Interviewer: The target is the oxidase ustYa from leotiomyceta.

Target sequence: MSRVFEYDESYGDPWNKSNAIWRSLIPRHGGFFNHPTIAPDRSVFSVFHQLHCLDGMRRGYWAFYNAMNEQVVLEEENMQPLLTPMHFKHCVDYLRQGLMCRPDLTLEILNPAGMGVEGFGTEHTCKNWGELTTFVKAWETWGRD

Starting minibinder: GEMTKEELKEALVKLMLEEFPMPPEERAEFEESVEEMVERYMNGELDDDDDDDEEDEEEEERL

Predicted structure:
Amino acid sequence: MSRVFEYDESYGDPWNKSNAIWRSLIPRHGGFFNHPTIAPDRSVFSVFHQLHCLDGMRRGYWAFYNAMNEQVVLEEENMQPLLTPMHFKHCVDYLRQGLMCRPDLTLEILNPAGMGVEGFGTEHTCKNWGELTTFVKAWETWGRD
Amino acid sequence: GEMTKEELKEALVKLMLEEFPMPPEERAEFEESVEEMVERYMNGELDDDDDDDEEDEEEEERL
Repeated sequence: MSRVFEYDESYGDPWNKSNAIWRSLIPRHGGFFNHPTIAPDRSVFSVFHQLHCLDGMRRGYWAFYNAMNEQVVLEEENMQPLLTPMHFKHCVDYLRQGLMCRPDLTLEILNPAGMGVEGFGTEHTCKNWGELTTFVKAWETWGRD
Repeated sequence: GEMTKEELKEALVKLMLEEFPMPPEERAEFEESVEEMVERYMNGELDDDDDDDEEDEEEEERL
């Protein structure tokens, strides 16, 4: 389906404000599901792992930004697992590989008024996100209890 | 939702077969599984538990 990318600042907002918005992108069981044919073992589509990684990086940025402004020392042993340096390195590499594995070849035109590309406002050819999440929601409890 | 059960089934089958090509007998089984689950999903028969805090922990444990 066609989709124009439109900037939404709420996805980059501080931790406590945007957590609900990010949670809404992923089915309520974390995107994990079973299906007798395509996922006999409990599985998650890689894109939900990628979104989890990106959300974790967003949370980590704001945690350190706020700690810097409040002059508070954050200790690794007290960090949620998602925010640790080890998990950050994992997410950077996982997202890099994901972007390279299925590259978006949409052409972005150089901005004549400034340097670089805007990115937003360009039309992309996308899978239907609503259909994908519906499938996962329908199968996330299959075979449980 | 304004989709019919048949429209939703067709949409989900099409989406998954693009990623998971299947031989005819496996496809038939898959299509039946989607039809059955779409009926349950559209009837509101799937898990709607308000205690969802464990999903975030489960996701972290699995990733």

Designer: All structures and binding effects here are computed estimates, untested by experiment.

Interviewer: The first candidate is F20E. Binder Phe20, in a loop, rests against target Ile38 and Phe45. Does the modelled complex tighten or loosen?

Designer: It loosens greatly, and no reliable bound arrangement emerges. A charged carboxylate probably cannot replace a ring on this hydrophobic patch. The starting sequence remains the working design.

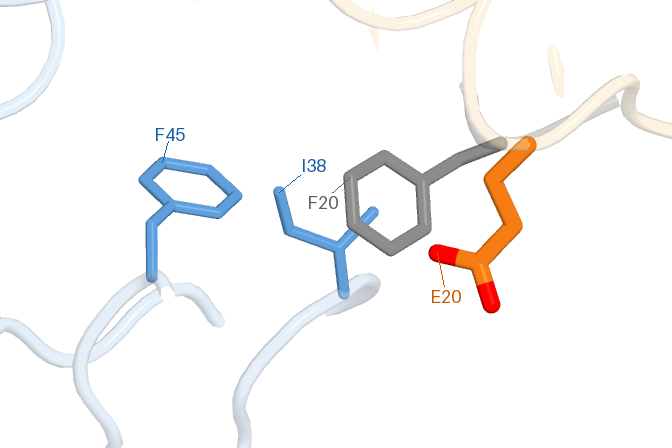
F20E beside target Ile38 and Phe45, with the old side chain gray, the new one orange and target residues blue. Each close-up shows one of several predicted models, with close polar atoms joined by dashes; the description keeps to bonds found in a majority of the models.

Interviewer: Leu8, in the binder's first helix, touches target Thr134. Does L8R improve predicted binding?

Designer: No, it makes it far worse. Arg8 forms a salt bridge with target Glu131, but that apparently cannot repay the loss of leucine's packing.

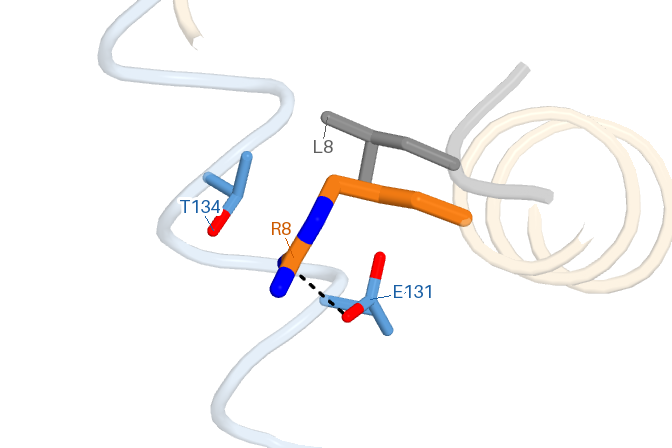
L8R with target Glu131 and Thr134.

Interviewer: Binder Glu19 forms salt bridges with target Arg102 and Lys127, while Glu55 grazes target Arg28 and His29. Is E19L/E55Q neutral in the model?

Designer: No, it's detrimental. Leu19 only brushes target Phe45, Gln55 finds no lasting partner, and binder Leu15 loses target Lys127. The missing salt bridges are the likely cause, though the replacements aren't separated.

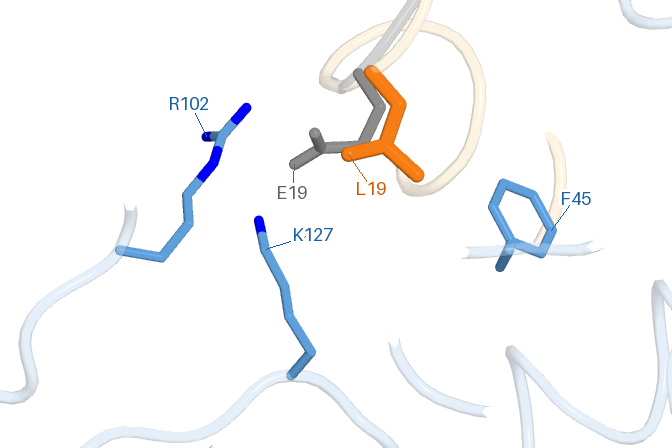
E19L with target Phe45, Arg102 and Lys127.

Interviewer: Glu59, in the binder's third helix, lies against target Phe32. True or false: E59D would boost predicted affinity.

Designer: False; it stays level. Asp59 keeps that contact, hydrogen-bonds to target His29 and pairs with target Arg42, but binder Asp48 loses its salt bridge to target Arg28. Gains and losses may cancel, and the working design is unchanged.

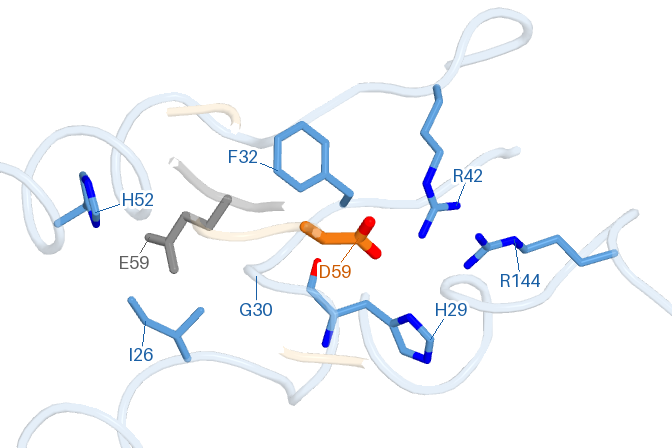
E59D with nearby target residues, including His29, Phe32 and Arg42.

Interviewer: Binder Glu26 contacts target Thr37, and Glu60 just reaches target His52. Does E26I/E60Y make the modelled association less stable?

Designer: No, it becomes more stable, and this is now the working design. Ile26 hardly meets Thr37, whereas Tyr60 settles against target Arg23, Ile26, Gly30 and His52, hydrogen-bonding to the histidine. Binder Tyr41 gains target Lys137 and binder Glu55 pairs with target Arg144, although the Asp48 bridge goes. Tyrosine's broad ring and hydroxyl plausibly help, but neither replacement appears alone.

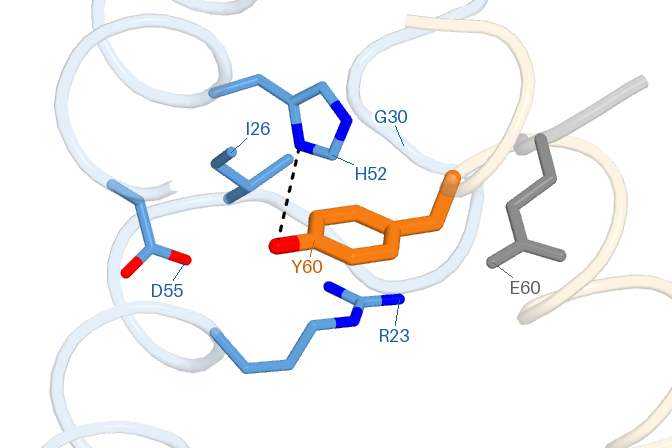
E60Y with target Arg23, Ile26, Gly30, His52 and Asp55, the old binder overlaid on the new pose.

Interviewer: Binder Phe20 covers target Ile38 and Phe45, and Met37, in the second helix, meets target Ala138, Trp139 and Trp142. Does F20A/M37Y tighten or loosen the computed complex?

Designer: It loosens it severely, leaving no trustworthy pose. Losing the Phe20 ring again could be enough, so this says little about tyrosine at 37.

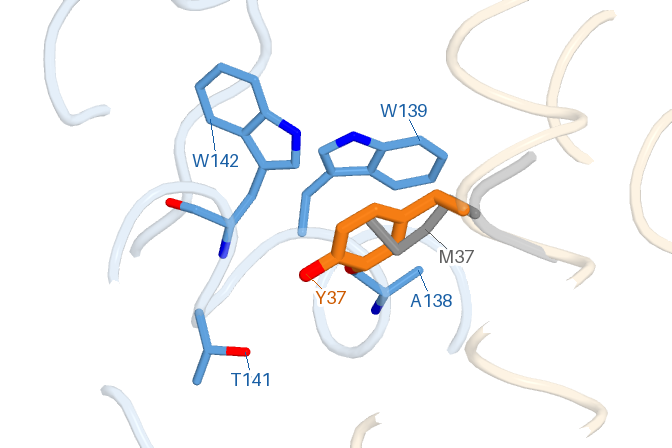
M37Y with target Ala138, Trp139, Thr141 and Trp142.

Interviewer: Binder Ser33 hydrogen-bonds to target His35 and touches target Trp139. Is S33W expected to improve binding?

Designer: No, it makes it much worse. Trp33 reaches target Pro36, Trp139 and Trp142, but the hydrogen bond disappears, and binder Tyr41 loses target Lys137. The site seems to suit something small and polar.

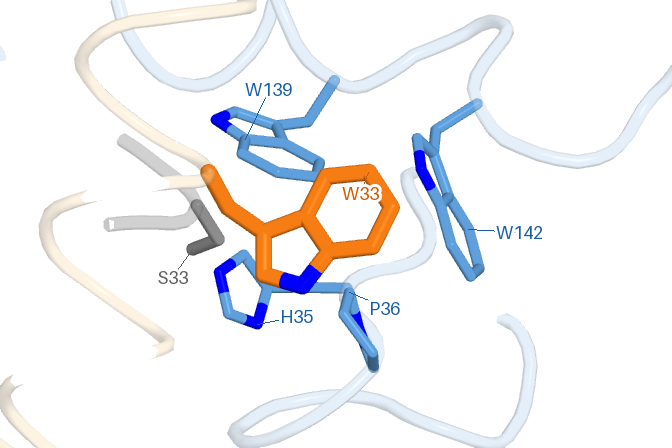
S33W with target His35, Pro36, Trp139 and Trp142.

Interviewer: Binder Met16 sits against target Phe45 and Phe135, and Tyr60 against target Arg23, Ile26, Gly30 and His52. Is M16F/Y60W predicted to be neutral?

Designer: No, it's highly detrimental. Phe16 adds target Leu132, and Trp60 shifts toward target Phe32, Val44, Phe48 and His49, hydrogen-bonding to the Gly30 backbone. Meanwhile binder Leu8, Ala11 and Leu12 each lose a contact. Extra bulk may unseat the first helix, though either replacement could be responsible.

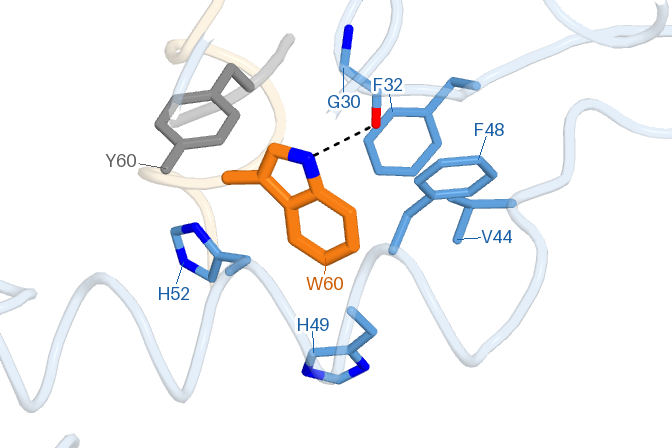
Y60W with target Gly30, Phe32, Val44, Phe48, His49 and His52, the old binder overlaid on the new pose.

Interviewer: Binder Leu12 nestles against target Glu131 and Phe135. True or false: L12A would raise computed affinity.

Designer: False; it falls sharply. Ala12 only skims Glu131. Binder Val34 picks up Phe135 while binder Phe30 loses it, and other contacts shuffle. Alanine probably leaves a gap that neighbors fill poorly.

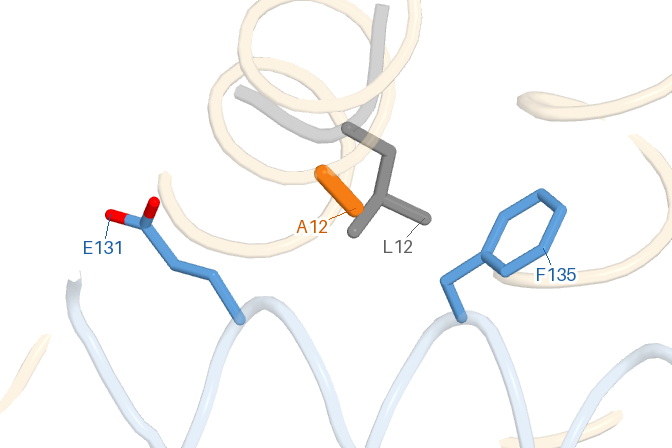
L12A with target Glu131 and Phe135.

Interviewer: Binder Met37 lies along target Ala138, Trp139 and Trp142. Does M37R destabilize the predicted association?

Designer: No, it stabilizes it, and M37R joins the working design. Arg37 keeps all three contacts, hydrogen-bonds to target Thr141 and the Ala138 backbone, and forms a salt bridge with target Asp145. Binder Arg40 also pairs with Asp145, though binder Phe30 loses target Ile38 and Phe135. Arginine's long stem likely stands in for methionine while its charged tip reaches polar partners.

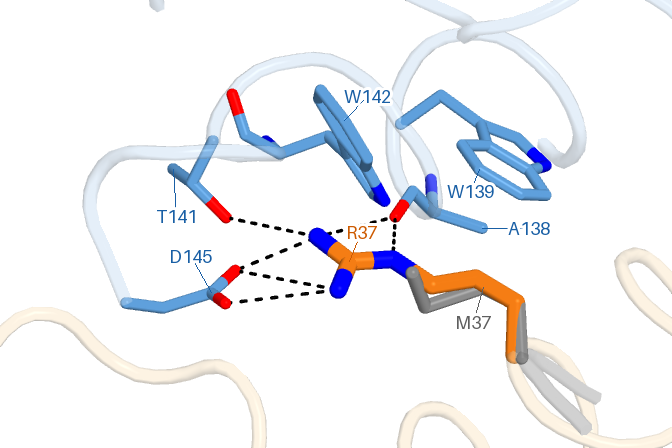
M37R with target Ala138, Trp139, Thr141, Trp142 and Asp145.

Interviewer: Binder Met16 touches target Phe45 and Phe135, while Asp48 now has no stable partner. Does M16I/D48E tighten or loosen the modelled complex?

Designer: Neither; it's essentially unchanged, so the pair isn't kept. Ile16 trades Phe45 for target Ile38, Glu48 grazes target His29 and Thr141, and binder Leu63 loses target His49. Another medium-sized hydrophobic residue seems tolerable at 16.

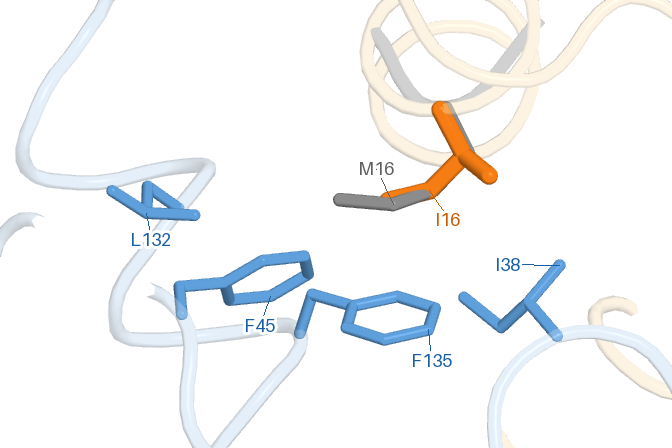
M16I with target Ile38, Phe45, Leu132 and Phe135.

Interviewer: Binder Asp49, in a loop, has no persistent target contact. Does D49E improve predicted binding?

Designer: No, it's roughly neutral and isn't adopted. Glu49 finds no partner either, so the added length presumably matters little.

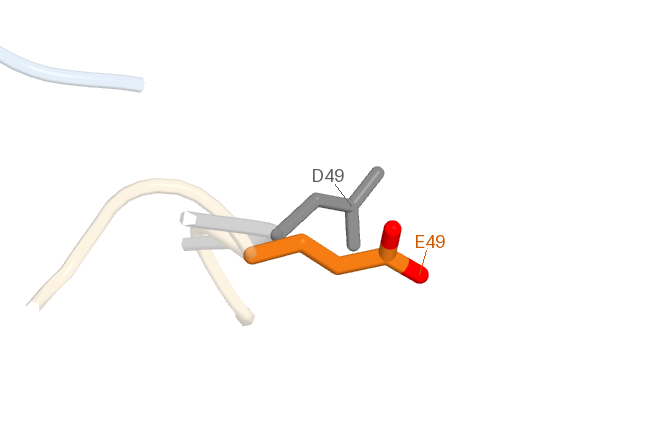
D49E, with no target residue near enough to draw.

Interviewer: Phe30, in the binder's second helix, leans on target His35. Is F30E neutral in the computation?

Designer: No, it's very damaging, and no dependable pose results. One lost contact hardly explains that; the ring may also support the binder's own fold.

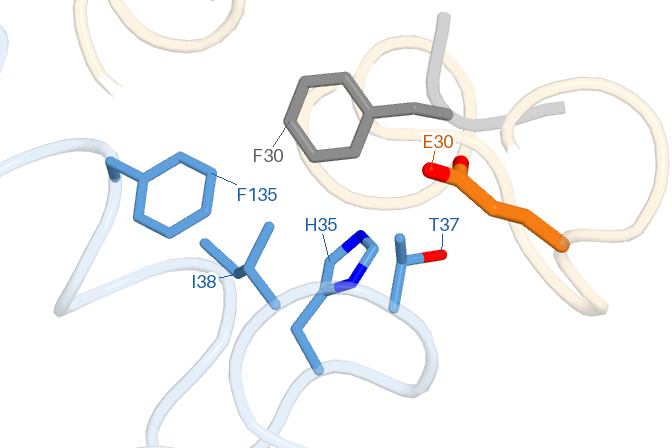
F30E overlaid on the earlier pose, with target His35, Thr37, Ile38 and Phe135.

Interviewer: Alongside Phe30 on target His35, binder Leu46 touches target Ala138. True or false: F30Q/L46Y would boost expected affinity.

Designer: False; it drops steeply, again without a credible pose. Tyr46 may contribute, but both polar replacements at 30 accompany large losses, suggesting a need for hydrophobic bulk there.

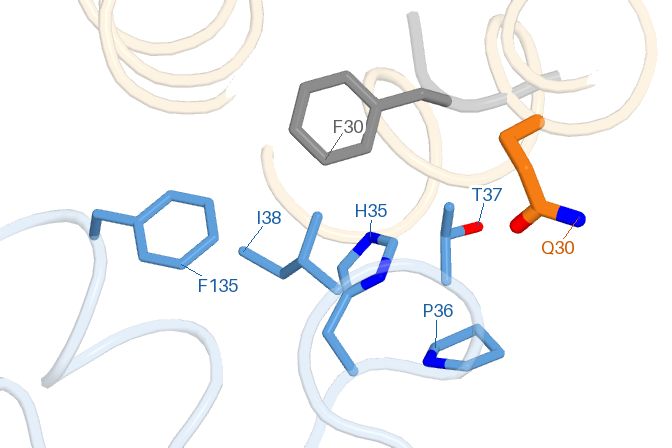
F30Q overlaid on the earlier pose, with target His35, Pro36, Thr37, Ile38 and Phe135.

Interviewer: Binder Asp56 pairs with target Arg28 and hydrogen-bonds to target His29. Binder Glu59 now engages target His29, Phe32, Arg42 and Arg144. Does D56Q/E59D make the modelled association less stable?

Designer: No, stability is about the same, and the working design stands. Gln56 merely touches Arg28, Asp59 keeps only His29, and binder Arg37 loses its bond to target Thr141. Binder Asp51 pairs with Arg28 instead, so neighboring acids may compensate.

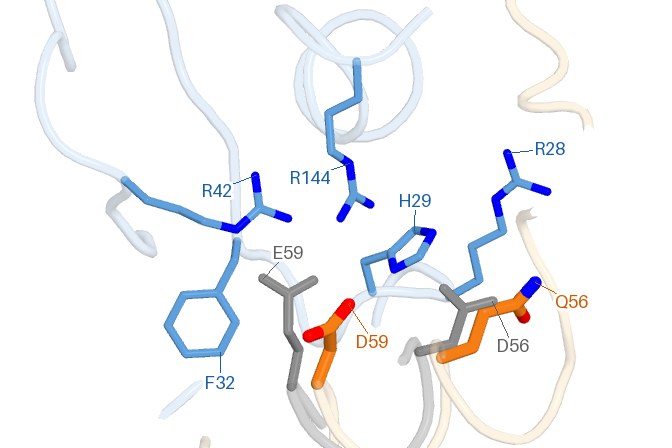
D56Q/E59D with target Arg28, His29, Phe32, Arg42 and Arg144.

Interviewer: Binder Leu46 sits in a loop against target Ala138. Does L46F tighten or loosen the predicted complex?

Designer: Neither, so leucine stays. Phe46 contacts target Asp145 instead, and binder Arg37 loses its Thr141 bond. The ring seems to be accommodated without adding anything.

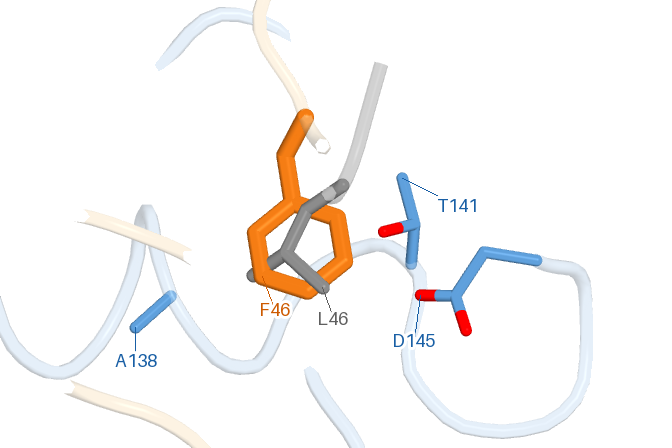
L46F with target Ala138, Thr141 and Asp145.

Interviewer: Binder Asp56 has its salt bridge to target Arg28 and hydrogen bond to target His29. Does D56Q alone improve computed binding?

Designer: No, it's roughly neutral and isn't retained. Gln56 touches both residues without either bond. Those bonds may be worth little because water competes for the same groups.

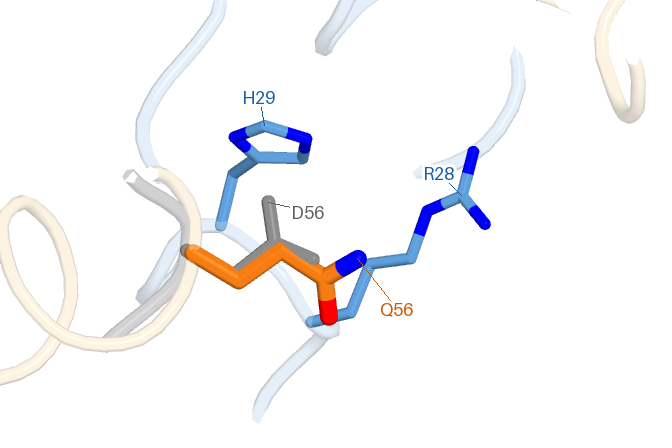
D56Q with target Arg28 and His29.

Interviewer: Binder Leu15 rests on target Glu131 and Leu132, and Arg62 brushes target Phe32. Is L15K/R62H expected to be neutral?

Designer: No, it's strongly detrimental, with no convincing bound pose. I suspect the charge placed against Leu132, even with Glu131 nearby, but His62 can't be excluded.

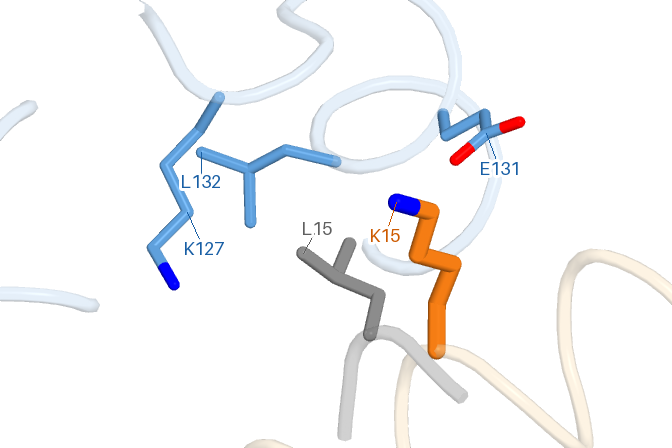
L15K with target Lys127, Glu131 and Leu132.

Interviewer: Binder Asp49 lacks a steady partner, while Asp56 bonds to target Arg28 and His29. True or false: D49E/D56Q would boost predicted affinity.

Designer: False; it stays level, as with each alone. Glu49 remains unengaged, and Gln56 lies against Arg28 and His29. Neither aspartate seems essential, and the working design is unchanged.

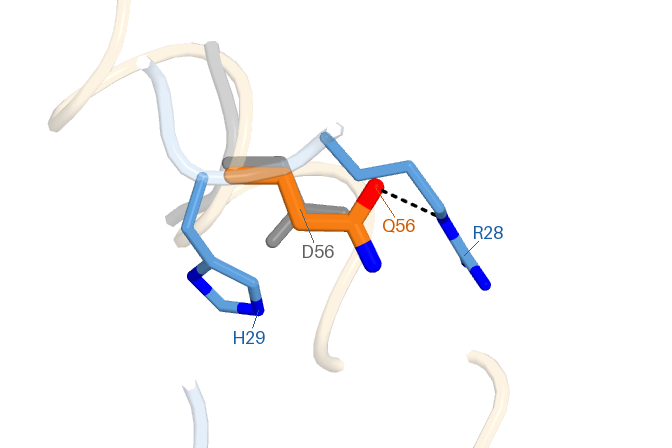
D56Q with target Arg28 and His29.

Interviewer: Which design comes out best?

Designer: The one carrying E26I/M37R/E60Y, with a confident modelled interface and better predicted binding than the start.

Its sequence: GEMTKEELKEALVKLMLEEFPMPPEIRAEFEESVEERVERYMNGELDDDDDDDEEDEEEYERL

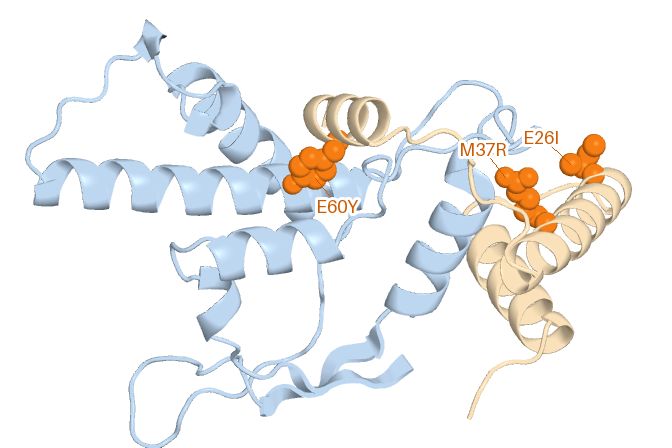
The final complex, target pale blue and binder pale orange, with side chains that differ from the start as orange spheres.

Interviewer: What does this target want from a binder?

Designer: The predictions favor hydrophobic side chains at binder positions 8, 12 and 20, and probably 15 and 16, covering target Ile38, Phe45 and the stretch from Glu131 to Phe135. They also favor Phe30 and a small hydrogen-bonding residue at 33, both beside target His35.

Charge appears useful where it fits: arginine at 37, lying along the target's tryptophans to reach Asp145, and probably glutamate at 19, facing target Arg102 and Lys127. Tyrosine at 60 looks suited to target His52 and its surroundings, though its gain comes together with Ile26 in the binder. Positions 46, 48, 49, 56 and 59 tolerate modest changes.

The models argue against shrinking the hydrophobic anchors, making them polar or charged, putting a bulky ring at 33, or enlarging 16 and 60 together. A new salt bridge or extra contact may not repay the packing it displaces.